Student: What surface of the target does this binder cover?

Tutor: A mostly helical one, where leucines and alanines lie among charged side chains. The target is a chemoreceptor zinc-binding domain-containing protein from Pseudomonadota, and its partner is an 87-residue minibinder. The complexes are computer models, and the outcomes are predictions drawn from them, not measurements.

Student: Here is the target: MQFLRRVLGSHRASSAAPPLALYDSAAAPDSRPADTLLAALDIDAAINAHERWKDRLMDYLEGRTTVGLDPAQVRRADQSALGRWLHGVGGELLGDQPAYPLLVARYQYFHEQAATLVELAQQGEWDRAVQVLNGGYRYGSSQVVLLLKELKRGLA

And the starting binder: ESIYRRMMRKMVENPKEAYEVLEEYFENPDIDPEELAEKFKEKVGFDEEEVDYLIENFDDLLGDDDDDGGSAFFDFFLALFDYYRSR

A model of the two together, with the target as the first chain:
């Protein structure tokens, strides 16, 4: 199944594709240096990847998938799209920023909470799963997004 | 600069063309990777190294249903679209 088509289909906003008029060549899109714009877009793409990862986890927990999840694999903070970005291109672009080591640590924490959430759900421990979902899982995710936005704001 | 970053830069520099090629993929996700890469070369200006990278890494860049499930082009395209929409 094509993940890209599935994700776009689930949004269903105003059509399968944005209006081409938005990209009309008569409107100059941006005078910002290309390197700065590219870095900002990379960070926004990283946030999108994180949100999409969370959507897939929720699909699993709500019974909308047929394939089980392995909590040990969920725990791996270096295998997701954002995780690969953090250990690759993101590190090359922003690894010297003071917030970057904290972002990596918070992303690891988020994945630890996500793995715990999946384990508890698989064991039928739903009260505890909800506590993790509304506690460390939510907190970890919010910190990851906050730190990505902090890195984006630091682009000058 | 990584090949991936060079590809993304070309999409930023040619947003209408990148959008049109990605729209073709979205409407036909079973498209042959070589055919799609040729469209990026013709419309967005990917060079041969970038074409080869896209073909070799097609599932990672545009794939579905992996454990991670991410699509690098899709995430970047959404960011690019939101940027131009907000201007």
């Amino acid at each position: 199944m094509q993940f890209l088509r599935r994700v776009l289909g689930s949004h269903r906003a105003s059509s399968a594709a944005p209006p081409l008029a938005l990209y009309d060549s008569a409107a100059a899109p941006d005078s910002r240096p290309a390197d700065t714009l590219l870095a900002a877009l990379d960070i926004d793409a990283a946030i999108n990847a994180h949100e999409r990862w969370k959507d897939r986890l929720m699909d699993y927990l709500e019974g909308r998938t047929t394939v089980g999840l392995d909590p040990a694999q969920v725990r791996r903070a270096d295998q997701s799209a954002l995780g690969r970005w953090l250990h690759g291109v993101g590190g090359e672009l922003l690894g010297d920023q003071p917030a970057y080591p904290l972002l990596v640590a918070r992303y690891q924490y988020f994945h630890e909470q996500a793995a715990t959430l999946v384990e508890l759900a698989q064991q039928g421990e739903w009260d505890r799963a909800v506590q993790v979902l509304n506690g460390g899982y939510r907190y970890g995710s919010s910190q990851v997004v906050l730190l990505l936005k902090e890195l984006k704001r630091g682009l000058a | 600069e990584s090949i991936y970053r060079r590809m993304m830069r070309k999409m930023v520099e040619n947003p209408k063309e990148a959008y049109e090629v990605l729209e073709e993929y979205f409407e036909n996700p079973d498209i042959d990777p070589e055919e799609l890469a040729e469209k990026f070369k013709e419309k967005v200006g990917f060079d041969e190294e970038e074409v080869d990278y896209l073909i070799e890494n097609f599932d990672d860049l545009l794939g579905d249903d992996d454990d991670d499930g991410g699509s690098a082009f899709f995430d970047f395209f959404l960011a690019l679209f939101d940027y131009y929409r907000s201007r």

Calling the best design so far the parent, I begin with binder Asn28 to Tyr and Asp75 to Phe. Loop residue Asn28 grazes target Arg5. Asp75, in helix 5, lies against target Ala45, Asn48 and Ala49, with a backbone hydrogen bond to Asn48 and a salt bridge to Arg52.

Tutor: This mutant ranks far worse and yields no reliable complex. Phenylalanine cannot form the salt bridge and may crowd the target helix, though either change could contribute.

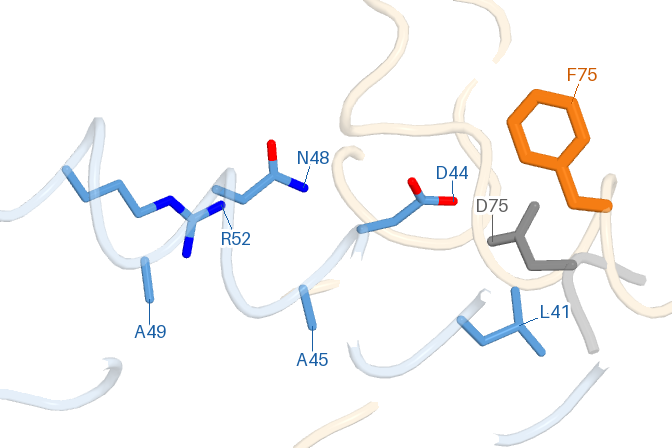
Asp75 to Phe near target Asn48 and Arg52, with the old side chain gray, the new one orange and target residues blue. Only one of the repeated predictions is pictured each time, with dashes for its possible hydrogen bonds; the text counts only contacts that most of the models share.

Student: What about Tyr19 to Phe in helix 2, with Phe81 to Leu in helix 5? Tyr19 touches target Ala17, Leu20 and Tyr23 and hydrogen-bonds to Pro18's backbone. Phe81 meets target Pro18 and Tyr23.

Tutor: Predicted affinity is about the same, so the parent stays. The binder shifts, Phe19 has no lasting partner, and Leu81 meets target Leu8. Binder Asp68 and Phe74 leave target Ala81 and Leu4, respectively. The old aromatic contacts seem dispensable.

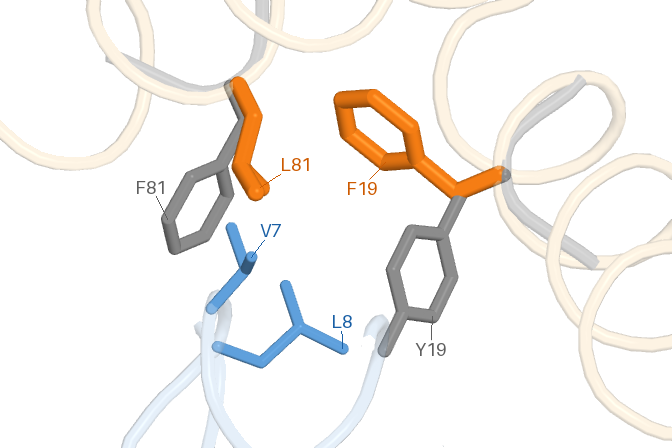
Phe81 to Leu and Tyr19 to Phe, with target Val7 and Leu8.

Student: Suppose Phe81 to Leu comes with Lys16 to Glu and Leu80 to Ile. Lys16, in helix 2, has no regular partner, while Leu80 brushes target Leu41.

Tutor: That is far inferior by the score, with no convincing placement. Leu81 is tolerated in the previous mutant, so the charge reversal or isoleucine's poorer fit to a helix may matter.

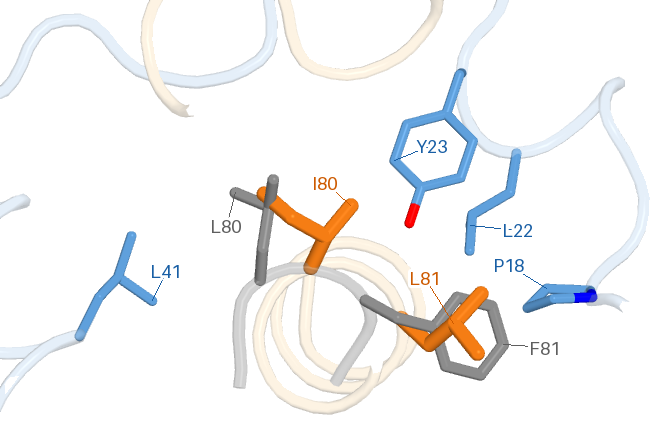
Phe81 to Leu and Leu80 to Ile on the parent's pose, with target Pro18, Tyr23 and Leu41.

Student: And Tyr19 to Met alone, replacing the ring beside target Pro18 and Tyr23?

Tutor: It ranks better and becomes the parent. Met19 makes no persistent contact, the binder shifts, and the contacts with target Ala81 and Leu4 again disappear. None of that explains the gain.

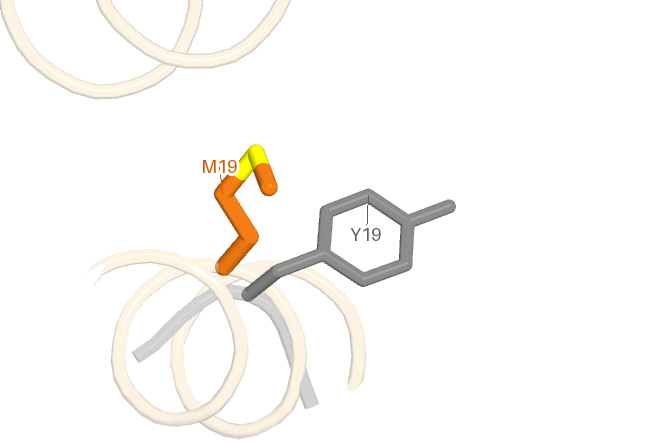
Tyr19 to Met, with no target residue near enough to draw.

Student: Next is Phe58 to Tyr, in helix 4, where the old ring has no consistent target contact.

Tutor: The ranking is essentially unchanged, and the parent is kept. Although the binder moves, the added hydroxyl finds no steady partner on the target.

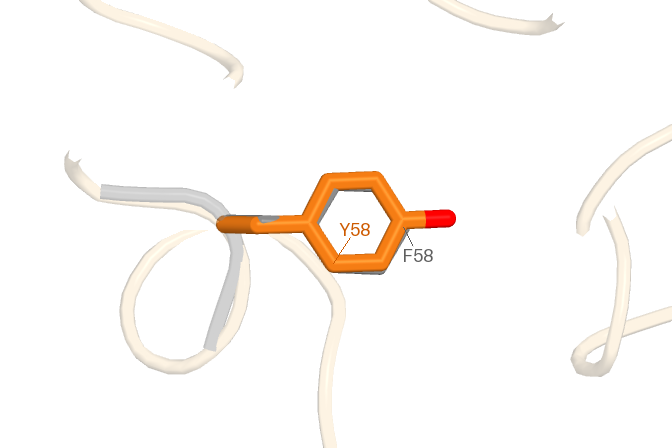
Phe58 to Tyr, with no target residue within drawing range.

Student: How about Arg9 to Glu, Tyr83 to Phe and Arg85 to Glu? Arg9, in helix 1, pairs with target Asp35. In helix 5, Tyr83 rests on target Leu37 and Leu41, while Arg85 now lacks a stable partner.

Tutor: Predicted affinity is far lower, and no dependable arrangement emerges. Glu9 would plausibly repel target Asp35, but the changes cannot be separated.

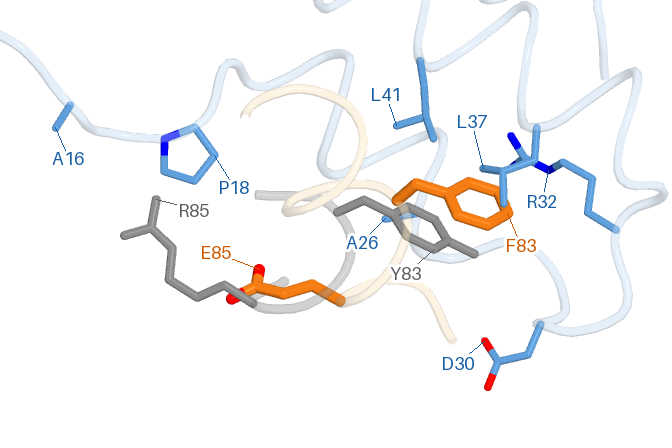
Tyr83 to Phe and Arg85 to Glu on the parent's pose, with target Asp30, Leu37 and Leu41.

Student: In helix 1, what of Arg5 to His with Glu13 to Leu? Binder Arg5 touches target Leu38 and Leu93 and forms a salt bridge with Asp42. Glu13 skims target Ala34.

Tutor: The mutant is predicted to bind more weakly. In a shifted complex, His5 hydrogen-bonds to target Asp42 and touches Val89 and Leu93, while Leu13 still skims Ala34. Binder Gly69 gains a backbone hydrogen bond to target Arg52. Histidine is mostly neutral, so these contacts may not repay the lost charge pairing.

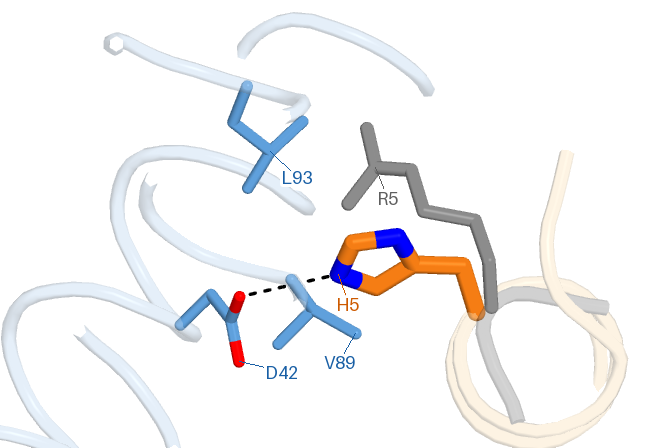
Arg5 to His, with target Asp42, Val89 and Leu93.

Student: What does Ala79 to Gln do? This helix 5 alanine sits against target Asp44.

Tutor: It ranks far worse, leaving the binder's position uncertain. The helices probably approach too closely here to admit a long side chain.

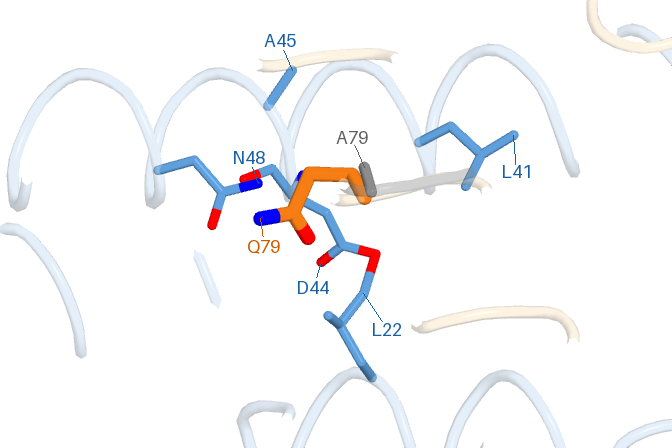
Ala79 to Gln on the parent's pose, with target Leu41, Asp44 and Ala45.

Student: Then Met8 to Lys with Asp67 to Glu? Met8, in helix 1, touches target Leu38, and loop residue Asp67 just reaches target Arg56.

Tutor: Predicted affinity is higher, and both changes carry forward. Lys8 keeps the Leu38 contact and adds a salt bridge to target Asp42. Glu67 has no lasting partner, but the binder shifts and its Asp68 pairs with target Arg84. Lysine plausibly helps by offering a hydrocarbon stem to the leucine and a positive tip to the aspartate, though it is not tested alone.

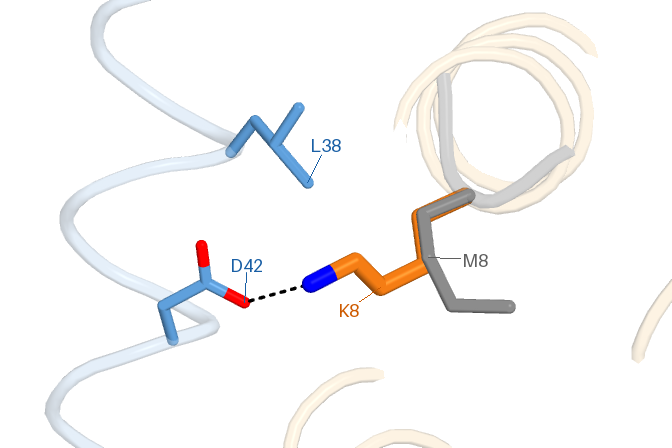
Met8 to Lys, with target Leu38 and Asp42.

Student: Consider Phe26 to Leu and Glu27 to Asp, in helix 2. The old residues graze target Leu4 and Met1, respectively.

Tutor: This is about level by the score, so neither is kept. Leu26 brushes target Leu8, and Asp27 has no regular contact. As the binder shifts, its Val12 meets target Ala34 and its Arg9 nears the like-charged target Arg32, effects that may cancel.

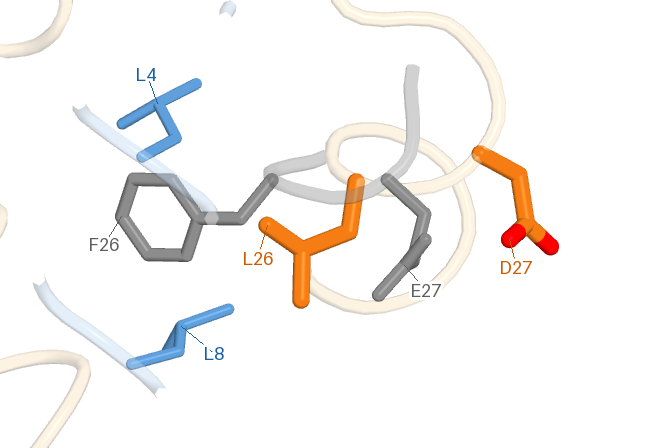
Phe26 to Leu and Glu27 to Asp, with target Leu4 and Leu8.

Student: What about Ser71 to Trp, Asp75 to Tyr and Ala79 to Leu, all in helix 5? Ser71 lightly touches target Arg52, Asp75 retains its starting contacts, and Ala79 meets target Leu41 and Asp44.

Tutor: The mutant is far inferior by the score, with no trustworthy complex. Added bulk on a close-fitting face and the loss of Asp75's charge are both plausible causes.

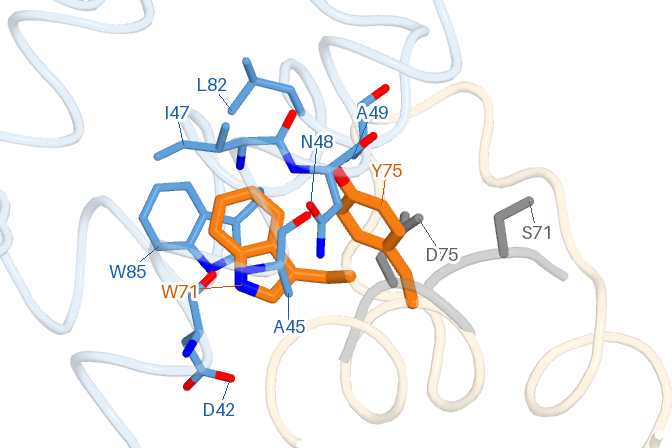
Ser71 to Trp and Asp75 to Tyr on the parent's pose, with target Ala45, Asn48 and Ala49.

Student: And Asp82 to Pro, at a helix 5 position with no steady target partner?

Tutor: Predicted affinity is much lower, and the placement is unreliable. Proline lacks the backbone amide hydrogen that a helix uses, so it probably distorts this binding helix.

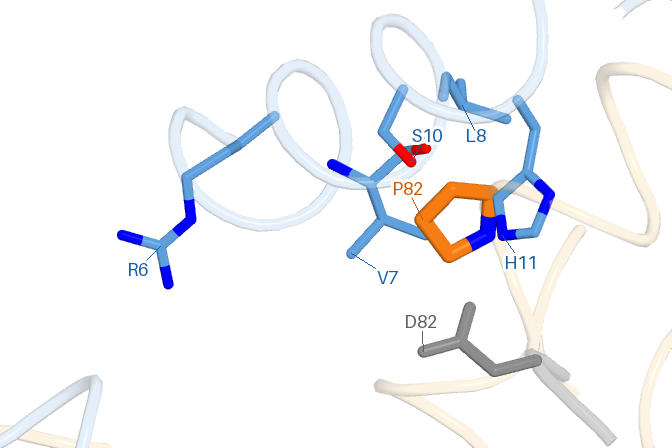
Asp82 to Pro on the parent's pose, with target Val7, Ser10 and His11.

Student: Now take Tyr25 to Ala, Phe58 to Tyr and Ser71 to Gln. Neither Tyr25, in helix 2, nor Phe58 regularly meets the target, and Ser71 only grazes target Arg52.

Tutor: This mutant is superior by the score and becomes the parent. Gln71 lies against target Arg52, while Ala25 and Tyr58 stay off the interface. Binder Asp68 loses its salt bridge to target Arg84. Glutamine's longer reach may help, and Tyr58 alone makes little difference in an earlier parent, but an indirect effect of Ala25 remains possible.

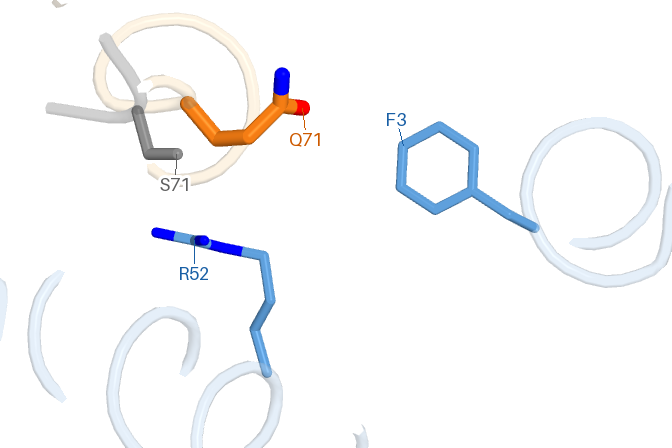
Ser71 to Gln, with target Phe3 and Arg52.

Student: How do Ala79 to Asp and Tyr84 to Met fare? Ala79 still meets target Leu41 and Asp44, and Tyr84, further along helix 5, brushes target Leu37.

Tutor: They rank far worse, without a credible complex. Asp79 would put extra bulk and negative charge beside target Asp44. That fits the other replacements of Ala79, although Met84 may contribute.

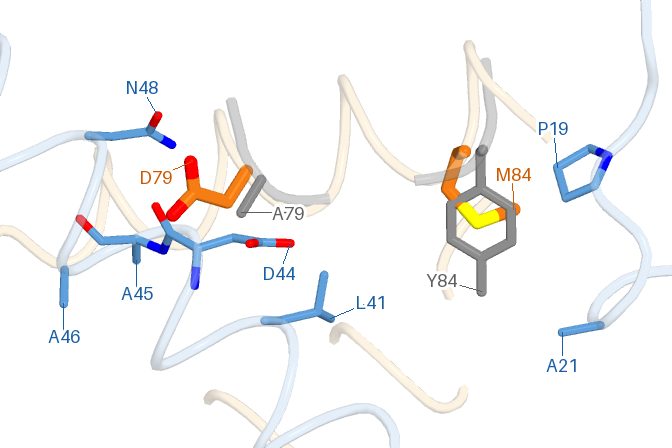
Tyr84 to Met and Ala79 to Asp on the parent's pose, with target Pro19, Leu41 and Asp44.

Student: What happens with Lys8 to Met, Gln71 to Ser and Phe81 to Leu? Lys8 contacts target Leu38 and Asp42, Gln71 meets target Arg52, and Phe81 now rests on target His11.

Tutor: The mutant is predicted to bind far more weakly. Met8 keeps Leu38 but lacks the salt bridge, Ser71 hardly reaches Arg52, and Leu81 has no stable partner. The binder shifts, its Leu78 leaving target Asn48 and its Ala79 leaving target Leu41. This supports a role for Lys8 and Gln71 without isolating either, and Phe81 may matter more in this parent.

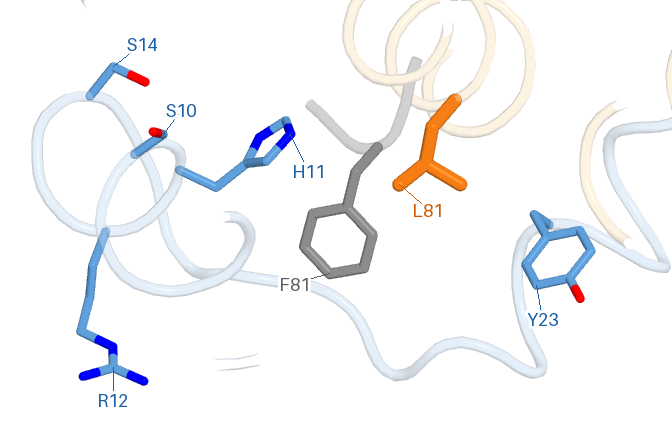
Phe81 to Leu, with target His11, Ser14 and Tyr23.

Student: And Asp66 to Asn, Phe76 to Met and Arg85 to Pro? Loop residue Asp66 hydrogen-bonds through its backbone to target Arg56. In helix 5, Phe76 covers target Leu38 and Leu41, and Arg85 now touches target Ser14.

Tutor: By the score they are far inferior, and no clear binding position emerges. Flexible methionine may cover the leucines less well than a ring, proline may disturb the helix, and asparagine removes a charge near an arginine.

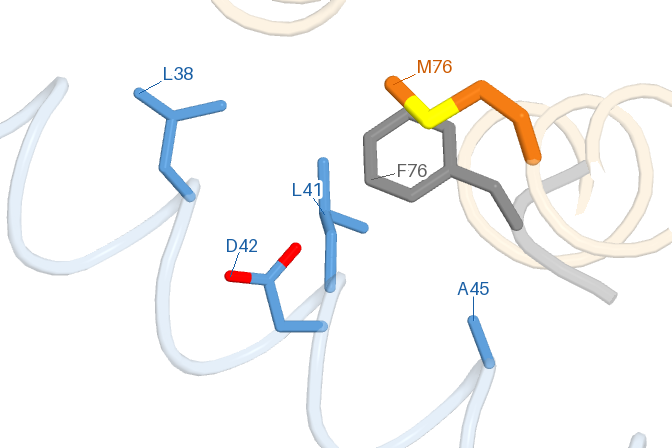
Phe76 to Met, with target Leu38, Leu41, Asp42 and Ala45.

Student: What if Arg85 to Pro comes with Tyr83 to Phe? Arg85 touches target Ser14, and Tyr83 lies on target Leu37 and Leu41.

Tutor: Predicted affinity is far lower, with no well-defined complex. Each change also appears in another poorly ranked mutant, but never alone, so the lost hydroxyl, the replaced arginine or both could be responsible.

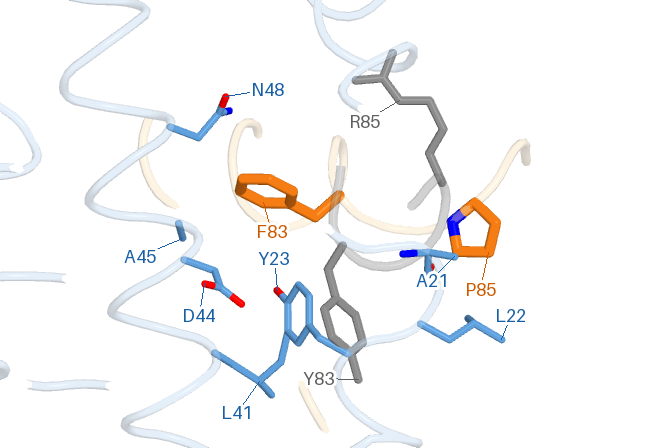
Tyr83 to Phe and Arg85 to Pro, with target Tyr23, Leu41 and Asp44.

Student: What about Leu80 to Gly with Phe81 to Ser? Leu80 skims target Leu41, and Phe81 sits against target His11.

Tutor: The pair ranks far worse, and the binder cannot be placed with confidence. Losing large hydrophobic side chains and adding flexible glycine probably destabilizes helix 5, besides removing the ring beside target His11.

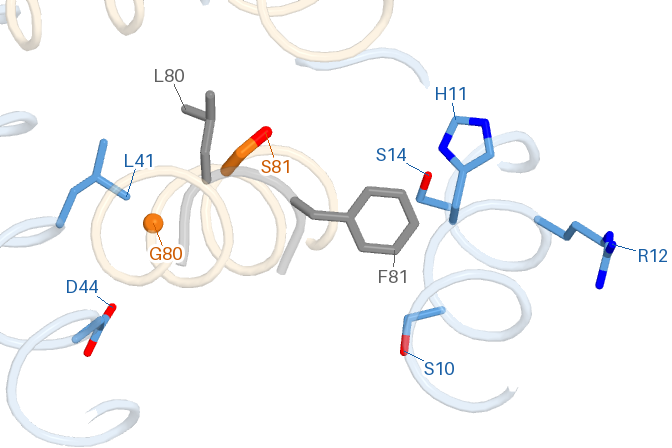
Phe81 to Ser and Leu80 to Gly on the parent's pose, with target His11 and Leu41.

Student: Which design is best overall?

Tutor: The one carrying Met8 to Lys, Tyr19 to Met, Tyr25 to Ala, Phe58 to Tyr, Asp67 to Glu and Ser71 to Gln. It ranks far better than the start, and its interface is predicted with confidence.

Its sequence is: ESIYRRMKRKMVENPKEAMEVLEEAFENPDIDPEELAEKFKEKVGFDEEEVDYLIENYDDLLGDDDEDGGQAFFDFFLALFDYYRSR

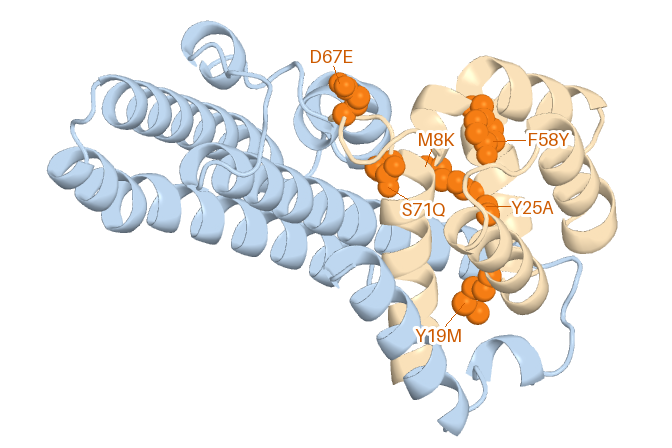
The final complex, with the target pale blue, the binder pale orange and side chains that differ from the start as orange spheres.

Student: So what does this target want from a binder?

Tutor: The predictions favor an interface carried by binder helices 1 and 5. On helix 1, they favor long, positive side chains: Arg5 and Lys8 lie against target Leu38 and pair with Asp42, while Arg9 pairs with target Asp35.

On helix 5, they favor aromatic Phe76 and Tyr83 over the patch formed by target Leu37, Leu38 and Leu41, with a small Ala79 between them. Hydrophobic Phe74, Leu78 and Phe81 meet the target's Phe3, Val7 and His11 region. Target Arg52 suits acidic and polar partners, here Asp68, Asp75 and Gln71.

The clearest things to avoid, from single changes, are a long side chain at binder position 79 and proline within helix 5. With less certainty, because those changes come in groups, the predictions also disfavor removing helix 1's positive charges, putting an aromatic ring in place of Asp75, and stripping helix 5 of its large hydrophobic side chains.